# Mutating a nanobody against 4-oxalomesaconate tautomerase

The target is bacterial 4-oxalomesaconate tautomerase: MTFDLASDLRAVPCILMRGGTSRGPFFLASDLPADIAARDRVLLAAMGSPDPRQIDGLGGAHPLTSKAGIVAPDTSGQADLAFTFAQLQPHADTVDTTPNCGNMLAAVVPFAIESGLIRPGADTTRVRVLTRNTGMLCDITVPTPGV

The starting nanobody, numbered sequentially along its chain: QVQLVESGGGLVQAGGSLRLSCAASGRTDIILTVGWFRQAPGKEREIVGAIRLTNGDTYYADSVRGRVTISRDYAQNTVYLQMNSLKPEDTAVYYCAAAKFIIVDDDIKPSDFDYWGQGTQVTVSS

In silico complex, binder last:
Amino acid sequence: MTFDLASDLRAVPCILMRGGTSRGPFFLASDLPADIAARDRVLLAAMGSPDPRQIDGLGGAHPLTSKAGIVAPDTSGQADLAFTFAQLQPHADTVDTTPNCGNMLAAVVPFAIESGLIRPGADTTRVRVLTRNTGMLCDITVPTPGV
Amino acid sequence: QVQLVESGGGLVQAGGSLRLSCAASGRTDIILTVGWFRQAPGKEREIVGAIRLTNGDTYYADSVRGRVTISRDYAQNTVYLQMNSLKPEDTAVYYCAAAKFIIVDDDIKPSDFDYWGQGTQVTVSS
């Protein structure tokens, strides 16, 4: 056995988050390949697509449970964070970043705190988020009491 | 992996102005917040102000509010501290510091910062 067996299995940090009625893994963009095709292969593998049962991944064998979020610091000067929503399908080898997802957007700031991108405020945390799918700016405030 | 170098310190008369520079080199892409701190003899290091490099939002401590401005030159990886109406109590060693995360709170502490410069002396004579 060589640890090129580790090249058949790659650890990518993520946090499984709930946003509204949606849930899915959230990733720091810095933990994913910069190349979009390579990034999408990581997302497909993580979700277990293509496979209708998604047995080898985090997907729930339904489009509603085949969603992922990607979060980065914003580099455009407009916001604190940039968010990319990724829609996957159990059966398909496609990653669709055209649509937005307001439910998954709700998890962006909690994820950024858990992942160490943001040190939260004492009572509330207000963060500006750029949605890369649609180019919209969102001001999000979450309660952070006792932090 | 990140180096910070302060410059621009010196002796200035009360009421005068001074601009400090913090030049960053190395892995500057990982830096999300820059802070300016100062330490007078016998005192603890205290925040002067900070800037979020993502959106340019600034914070200033109450003791210096209205007299200082933090700005950046993104192309040169440099952050500035402009100090006006200087007072003898502004005499201190001034440090720039950088953090790998965004700080959204007014309670900014030295322990929040991952990288530090060597400091530059500012002396305000009465």
């Amino acid at each position: 056995m060589t640890f090129d067996l580790a090249s058949d299995l790659r650890a990518v940090p993520c946090i499984l988050m709930r946003g509204g009625t949606s849930r899915g893994p959230f990733f720091l963009a810095s933990d994913l390949p910069a190349d979009i095709a390579a990034r999408d292969r990581v997302l497909l593998a993580a979700m277990g697509s293509p496979d209708p049962r998604q047995i080898d991944g985090l997907g729930g064998a339904h489009p509603l449970t085949s969603k992922a979020g990607i979060v980065a610091p914003d580099t455009s000067g407009q916001a604190d964070l940039a968010f990319t929503f990724a829609q996957l399908q159990p059966h398909a080898d496609t990653v669709d970043t055209t649509p937005n997802c307001g439910n998954m957007l709700a998890a962006v700031v909690p994820f950024a705190i858990e992942s160490g991108l943001i040190r939260p405020g004492a009572d509330t945390t207000r963060v500006r988020v750029l949605t890369r799918n649609t180019g919209m700016l969102c001001d999000i405030t979450v309660p952070t009491p006792g932090v | 992996q990140v180096q910070l170098v302060e410059s621009g310190g010196g002796l200035v008369q009360a009421g005068g102005s001074l601009r400090l520079s913090c030049a960053a080199s190395g892995r500057t892409d990982i830096i999300l917040t820059v802070g300016w701190f100062r330490q007078a003899p016998g005192k603890e290091r205290e925040i002067v102000g900070a800037i979020r490099l993502t959106n340019g939002d600034t914070y200033y401590a109450d003791s210096v509010r209205g007299r200082v401005t933090i700005s950046r030159d993104y192309a040169q990886n440099t952050v500035y501290l402009q100090m006006n109406s200087l007072k003898p109590e502004d005499t201190a060693v001034y440090y720039c510091a950088a953090a790998k995360f965004i700080i959204v709170d007014d309670d900014i502490k030295p322990s929040d910062f991952d990288y530090w410069g060597q400091g530059t002396q500012v002396t305000v004579s009465s």

All structures and binding outcomes described here are computed predictions, not measurements.

Trial 1. Ile103Leu changes a residue in the nanobody's CDR3 loop that only grazes target Arg119. Predicted affinity falls, and the starting design remains the parent sequence. Leucine rests more fully against Arg119, but binder Phe101 leaves target Leu117 and binder Asp107 loses its backbone hydrogen bond to Arg119. Moving the side chain's branch point may unsettle the surrounding loop.

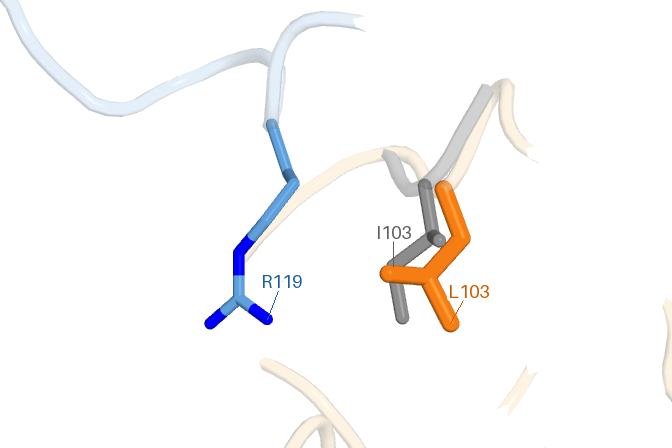
Ile103Leu beside target Arg119, with the old side chain gray, the new one orange and the target blue. Each close-up shows one of several predicted models, with close polar atoms joined by dashes; the description keeps to bonds found in a majority of the models.

Trial 2. Arg52Gln + Thr54Leu + Phe101Ser replaces two CDR2 residues at target Asp80, the arginine forming a salt bridge, and a CDR3 ring lying against target Leu117 and Arg119. Predicted affinity falls. Gln52 scarcely reaches Asp80, Leu54 meets target Pro73 and Thr75, and Ser101 hydrogen-bonds to the backbone of target Gly116. These contacts probably cannot repay the loss of several partners of Asp80.

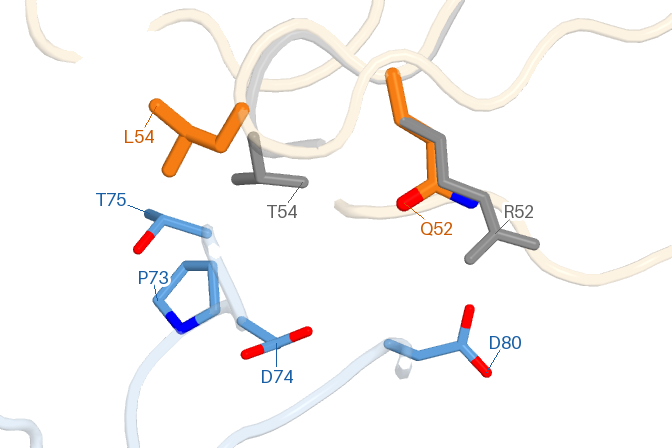
Thr54Leu and Arg52Gln near target Pro73, Thr75 and Asp80, with the old binder overlaid on the new pose.

Trial 3. In Asn55Tyr + Val104Leu, the CDR2 asparagine touches target Ala79 and hydrogen-bonds to Asp80, while the CDR3 valine contacts target Ile118 and Pro120. The pair lowers predicted affinity. Tyr55 spreads over target Gln78, Ala79, Asp80 and Arg128 without that hydrogen bond, and Leu104 keeps only Ile118. Added bulk seems a poor substitute for the original fit.

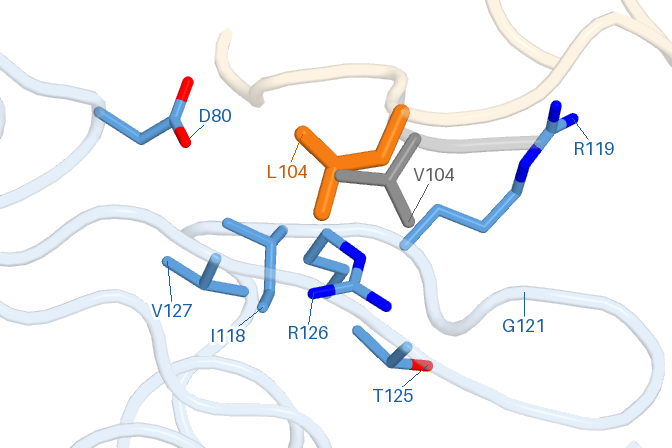
Val104Leu among target Ile118, Arg119, Gly121 and Thr125.

Trial 4. Thr54Ser + Ile102Gly + Ile108Gly shortens three side chains. Thr54 touches target Asp80, and Ile108 in CDR3 brushes target Arg119. Ile102, also in CDR3, lies against target Asp80 and Ile118 while its backbone hydrogen-bonds to those of Leu117 and Arg119. Predicted affinity falls sharply, and no reliable complex emerges. Glycine at 102 plausibly removes packing and loosens the paired backbone, though the other mutations may contribute.

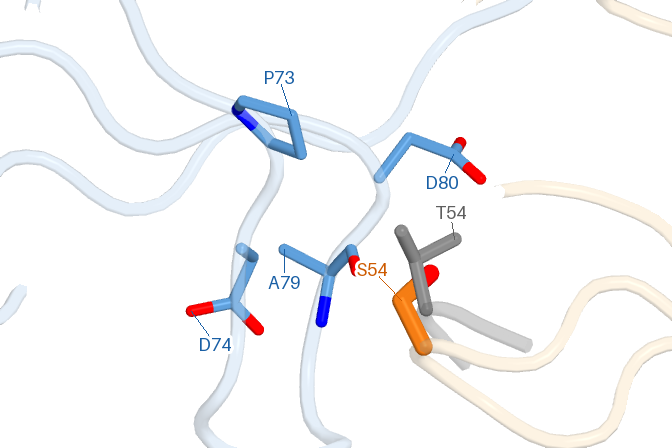
Thr54Ser near target Pro73 and Asp80, with the variant overlaid on the parent's pose.

Trial 5. Phe101Met + Ile102Asn + Asp105Val alters CDR3 along its contact with target Leu117 to Arg119, and where Asp105 touches target Gly121 and hydrogen-bonds to the Ala122 backbone. A large fall in predicted affinity follows, with the nanobody's placement uncertain. Polar asparagine may be ill suited to the nonpolar surface of target Ile118, and valine cannot supply the aspartate's hydrogen bond.

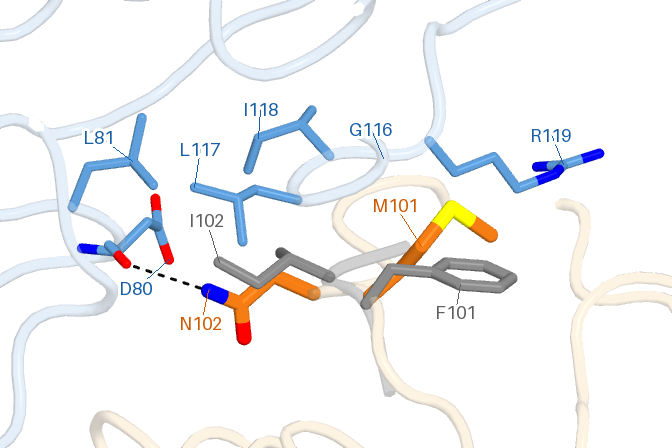
Ile102Asn and Phe101Met beside target Asp80, Leu117, Ile118 and Arg119.

Trial 6. Asn55Gly + Asp112Phe removes a side-chain hydrogen bond to target Asp80 and a CDR3 salt bridge to target Arg119. Predicted affinity rises, and both mutations enter the parent sequence. Gly55 forms a backbone hydrogen bond with target Ala79, and Phe112 lies against Arg119. Binder Thr54 gains a hydrogen bond to Asp80, and Val104 takes over from Asp107 as a backbone partner of Arg119. Glycine may allow a closer approach, and aromatic rings suit arginine's flat cationic group, but neither effect is isolated.

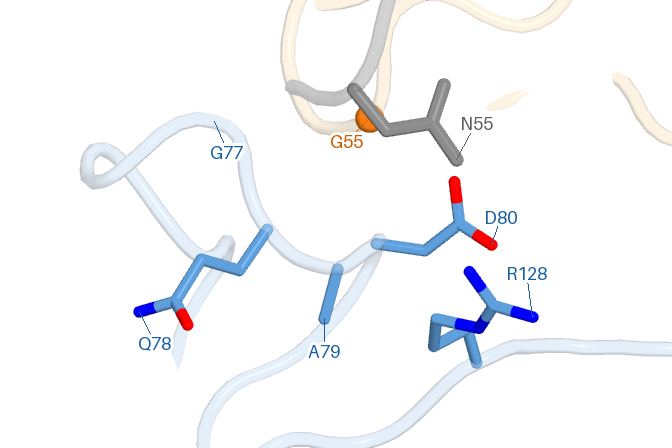
Asn55Gly near target Gln78, Ala79 and Asp80.

Trial 7. Ile102Val trims one carbon from the side chain touching target Asp80 and Ile118. Predicted affinity falls. Valine retains the backbone hydrogen bonds and the Ile118 contact but no longer reaches Asp80. Isoleucine's length therefore appears useful for spanning these two target loops.

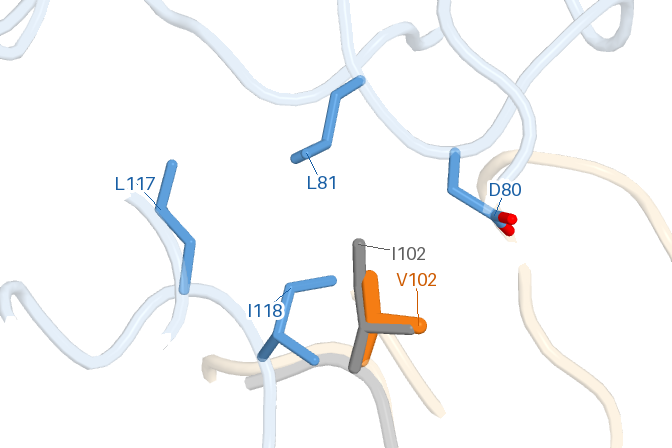
Ile102Val among target Asp80, Leu81, Leu117 and Ile118.

Trial 8. Leu32Arg + Ile102Val combines the same trimming with a change in CDR1, where leucine rests on target Pro73. Predicted affinity falls steeply, and the binding geometry is unresolved. Because Ile102Val alone costs less, the arginine probably adds to the damage by setting a charge against the nonpolar proline ring.

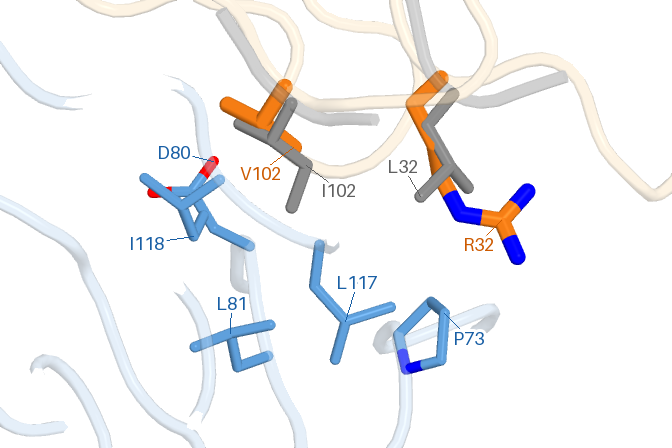
Ile102Val and Leu32Arg with target Pro73, Asp80 and Ile118.

Trial 9. Phe101Asp + Ile103Lys puts charges where the phenylalanine covers target Leu117 and Arg119 and the isoleucine skims Arg119. The fall in predicted affinity is large, leaving no dependable contacts to inspect. Aspartate is probably a poor neighbor for Leu117, and lysine may repel Arg119.

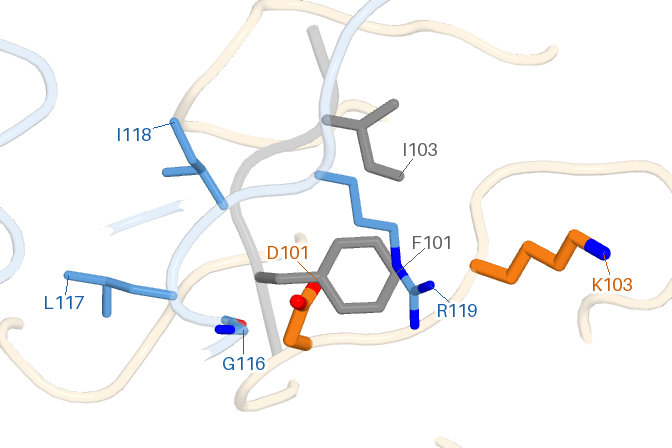
Phe101Asp and Ile103Lys along target Gly116 to Arg119.

Trial 10. Thr54Asn replaces a residue that now touches target Pro73 and hydrogen-bonds to Asp80. Predicted affinity rises, so Asn54 is carried forward. It contacts target Asp74 and Asp80 and hydrogen-bonds to the Asp74 backbone, perhaps because its amide reaches farther than a hydroxyl. Binder Arg52 also gains a hydrogen bond to the backbone of target Arg126, while Ile102 and Val104 reach target Leu81 and Gly121, respectively.

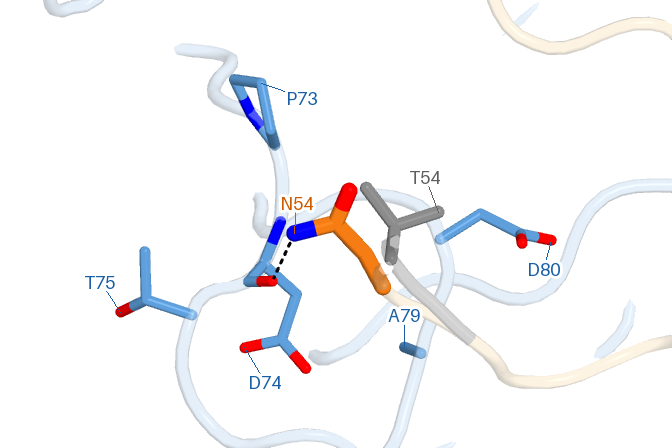
Thr54Asn beside target Pro73, Asp74 and Asp80.

Trial 11. Asn54Lys + Asp105Tyr exchanges the amide bonded to target Asp74 and an aspartate now only loosely touching target Arg119 to Ala122. Predicted affinity falls far below that of the parent sequence. Without a trustworthy complex, the cause is unclear: lysine may miss the backbone bond, or tyrosine may crowd the target loop.

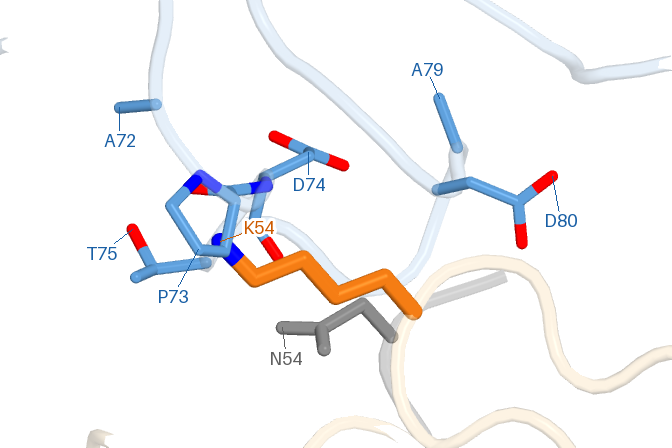
Asn54Lys near target Pro73, Asp74 and Asp80, with the variant overlaid on the parent's pose.

Trial 12. Arg52Ile removes the side chain that forms a salt bridge with target Asp80 and a hydrogen bond to the Arg126 backbone. This mutation alone makes predicted affinity fall sharply, and the nanobody cannot be placed reliably. Isoleucine can make neither interaction, which suggests that the arginine's charge and reach anchor CDR2.

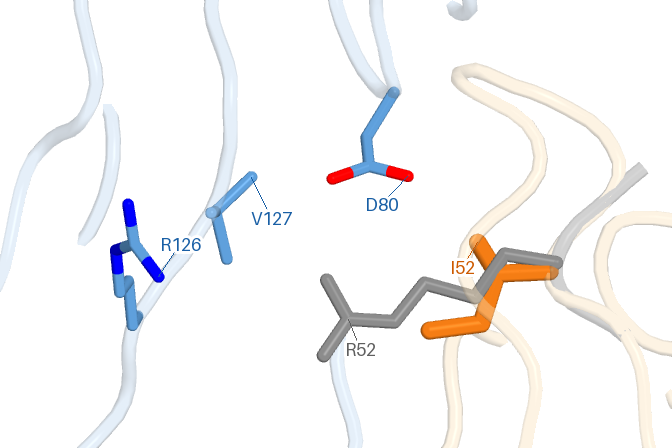
Arg52Ile near target Asp80, Arg126 and Val127, with the variant overlaid on the parent's pose.

Trial 13. Gly55Arg adds a long cationic side chain where the binder's backbone pairs with that of target Ala79. Predicted affinity falls steeply. Arg55 does form a salt bridge with target Asp80, but the Ala79 bond disappears, binder Arg52 loses target Arg126, and binder Asn54 loses its packing. The extra charge pair apparently comes at the expense of the loop's fit.

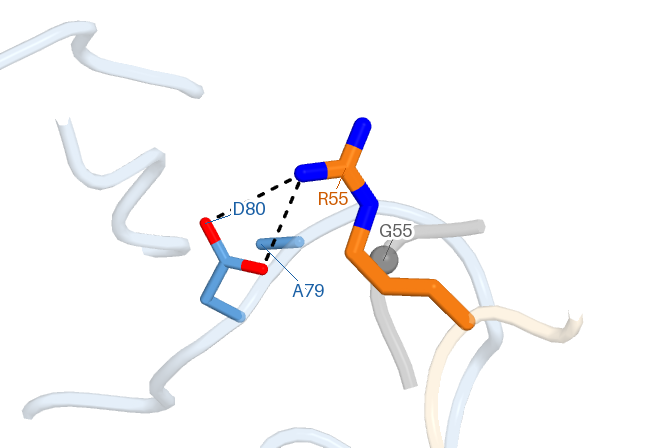
Gly55Arg beside target Ala79 and Asp80.

Trial 14. Asp57Leu + Phe101Met + Ile103Trp removes a negative CDR2 charge near target Asp80, replaces the ring against target Leu117 to Arg119, and enlarges the residue grazing Arg119. Predicted affinity falls. Met101 keeps the ring's partners, but neither Leu57 nor Trp103 finds a lasting contact. The nanobody shifts and loses contacts made by its Arg52 and Asn54, which may outweigh any relief of repulsion.

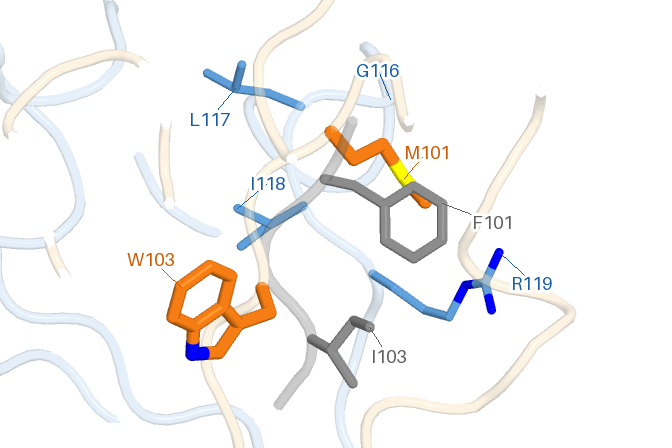
Phe101Met and Ile103Trp along target Gly116 to Arg119.

Trial 15. Asn54Pro + Asp57Asn + Phe101Tyr changes the amide bonded to target Asp74, the acid near target Asp80 and the ring against target Leu117 to Arg119. Predicted affinity holds roughly steady, and the parent sequence is retained. Tyr101 preserves the ring's contacts, Pro54 touches only Asp80, and Asn57 makes no persistent contact. Reduced repulsion could offset the lost bonds to target Asp74 and Arg126, but the contacts do not settle this.

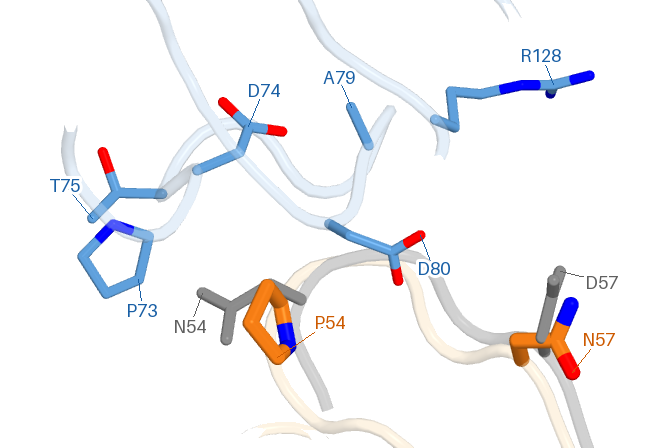
Asn54Pro and Asp57Asn near target Asp74, Asp80 and Arg128.

Trial 16. Asn54Arg + Phe101Val + Ile103Leu alters the partner of target Asp74 and Asp80, the ring on target Leu117 to Arg119, and the light contact with Arg119. Predicted affinity rises, and all three join the parent sequence. Arg54 keeps the Asp74 backbone bond and lies along target Pro73 and Asp80. Val101 touches only Leu117, Leu103 settles against Arg119, and binder Asp105 regains its bond to target Ala122. Arginine plausibly suits this acidic neighborhood, though no mutation can be credited alone. Since Ile103Leu is unfavorable in trial 1, its cost is either outweighed here or dependent on context.

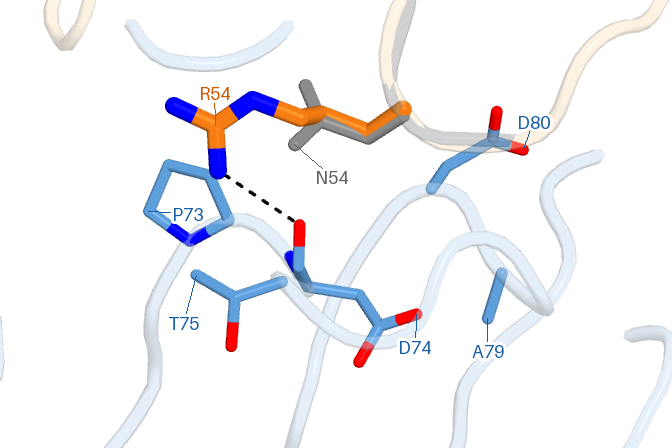
Asn54Arg beside target Pro73, Asp74 and Asp80.

Trial 17. Leu32Ile + Val101Ile reshapes the side chains touching target Pro73 and Leu117, respectively. Predicted affinity falls sharply, with no well-defined complex. The contacts do not explain so large a response to conservative changes. Position 101 accommodates larger residues elsewhere, which hints that branching at binder position 32 matters.

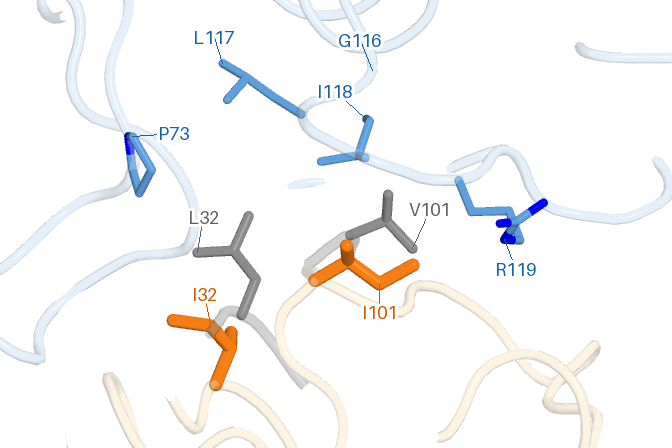
Val101Ile and Leu32Ile with target Pro73 and Leu117.

Trial 18. Arg52Ser + Arg54Thr + Lys109Arg replaces both CDR2 arginines, which between them engage target Pro73, Asp74, Asp80 and Arg126, and a CDR3 lysine with no stable partner. The result is a large fall in predicted affinity. Thr54 still touches Pro73, Asp74 and Asp80 and pairs with the backbone of target Gly77, but Ser52 and Arg109 hold no contact. Loss of the Arg52 salt bridge is the likeliest cause, in keeping with trial 12.

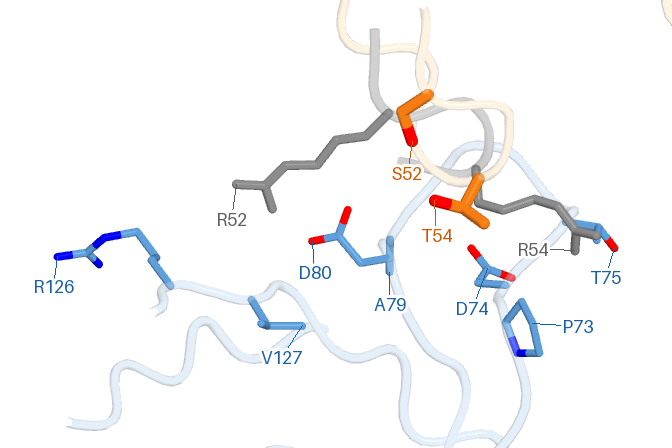
Arg54Thr and Arg52Ser near target Pro73, Asp74, Asp80 and Arg126.

The best design comes from trial 16. It differs from the start by Thr54Arg + Asn55Gly + Phe101Val + Ile103Leu + Asp112Phe, and its predicted affinity is far higher: QVQLVESGGGLVQAGGSLRLSCAASGRTDIILTVGWFRQAPGKEREIVGAIRLRGGDTYYADSVRGRVTISRDYAQNTVYLQMNSLKPEDTAVYYCAAAKVILVDDDIKPSFFDYWGQGTQVTVSS

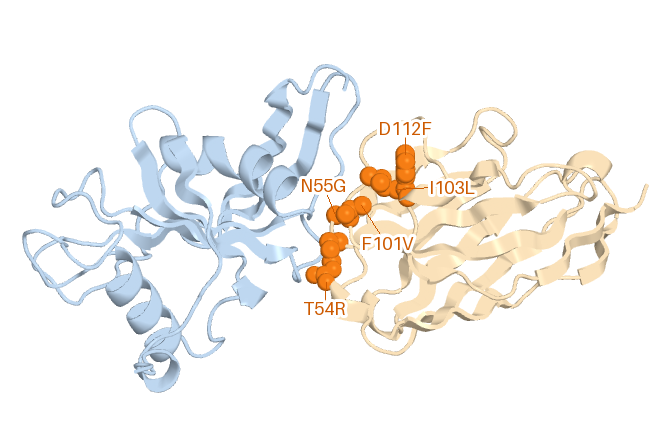
The final complex, with the target pale blue, the binder pale orange and the side chains that differ from the start as orange spheres.

The predictions favor a binder that holds two target loops together, one around Asp80 and the other running from Leu117 to Ala122. Single mutations give the firmest guidance on binder positions. Arginine at 52 pairs with target Asp80, and isoleucine at 102 spans both loops while making backbone hydrogen bonds. Glycine at 55 is much preferred to arginine, and position 54 benefits from a donor that reaches the backbone of target Asp74, as asparagine does.

Combined mutations more tentatively support arginine at 54, leucine at 32 against target Pro73, a nonpolar residue at 101 against target Leu117, and phenylalanine at 112 against target Arg119. The predictions disfavor losing Arg52, adding bulk at 55, making 102 smaller or polar, and placing charges at 32 or 101. Even similar nonpolar residues may not be interchangeable, and a new salt bridge is not expected to help if it displaces the backbone hydrogen bonds around it.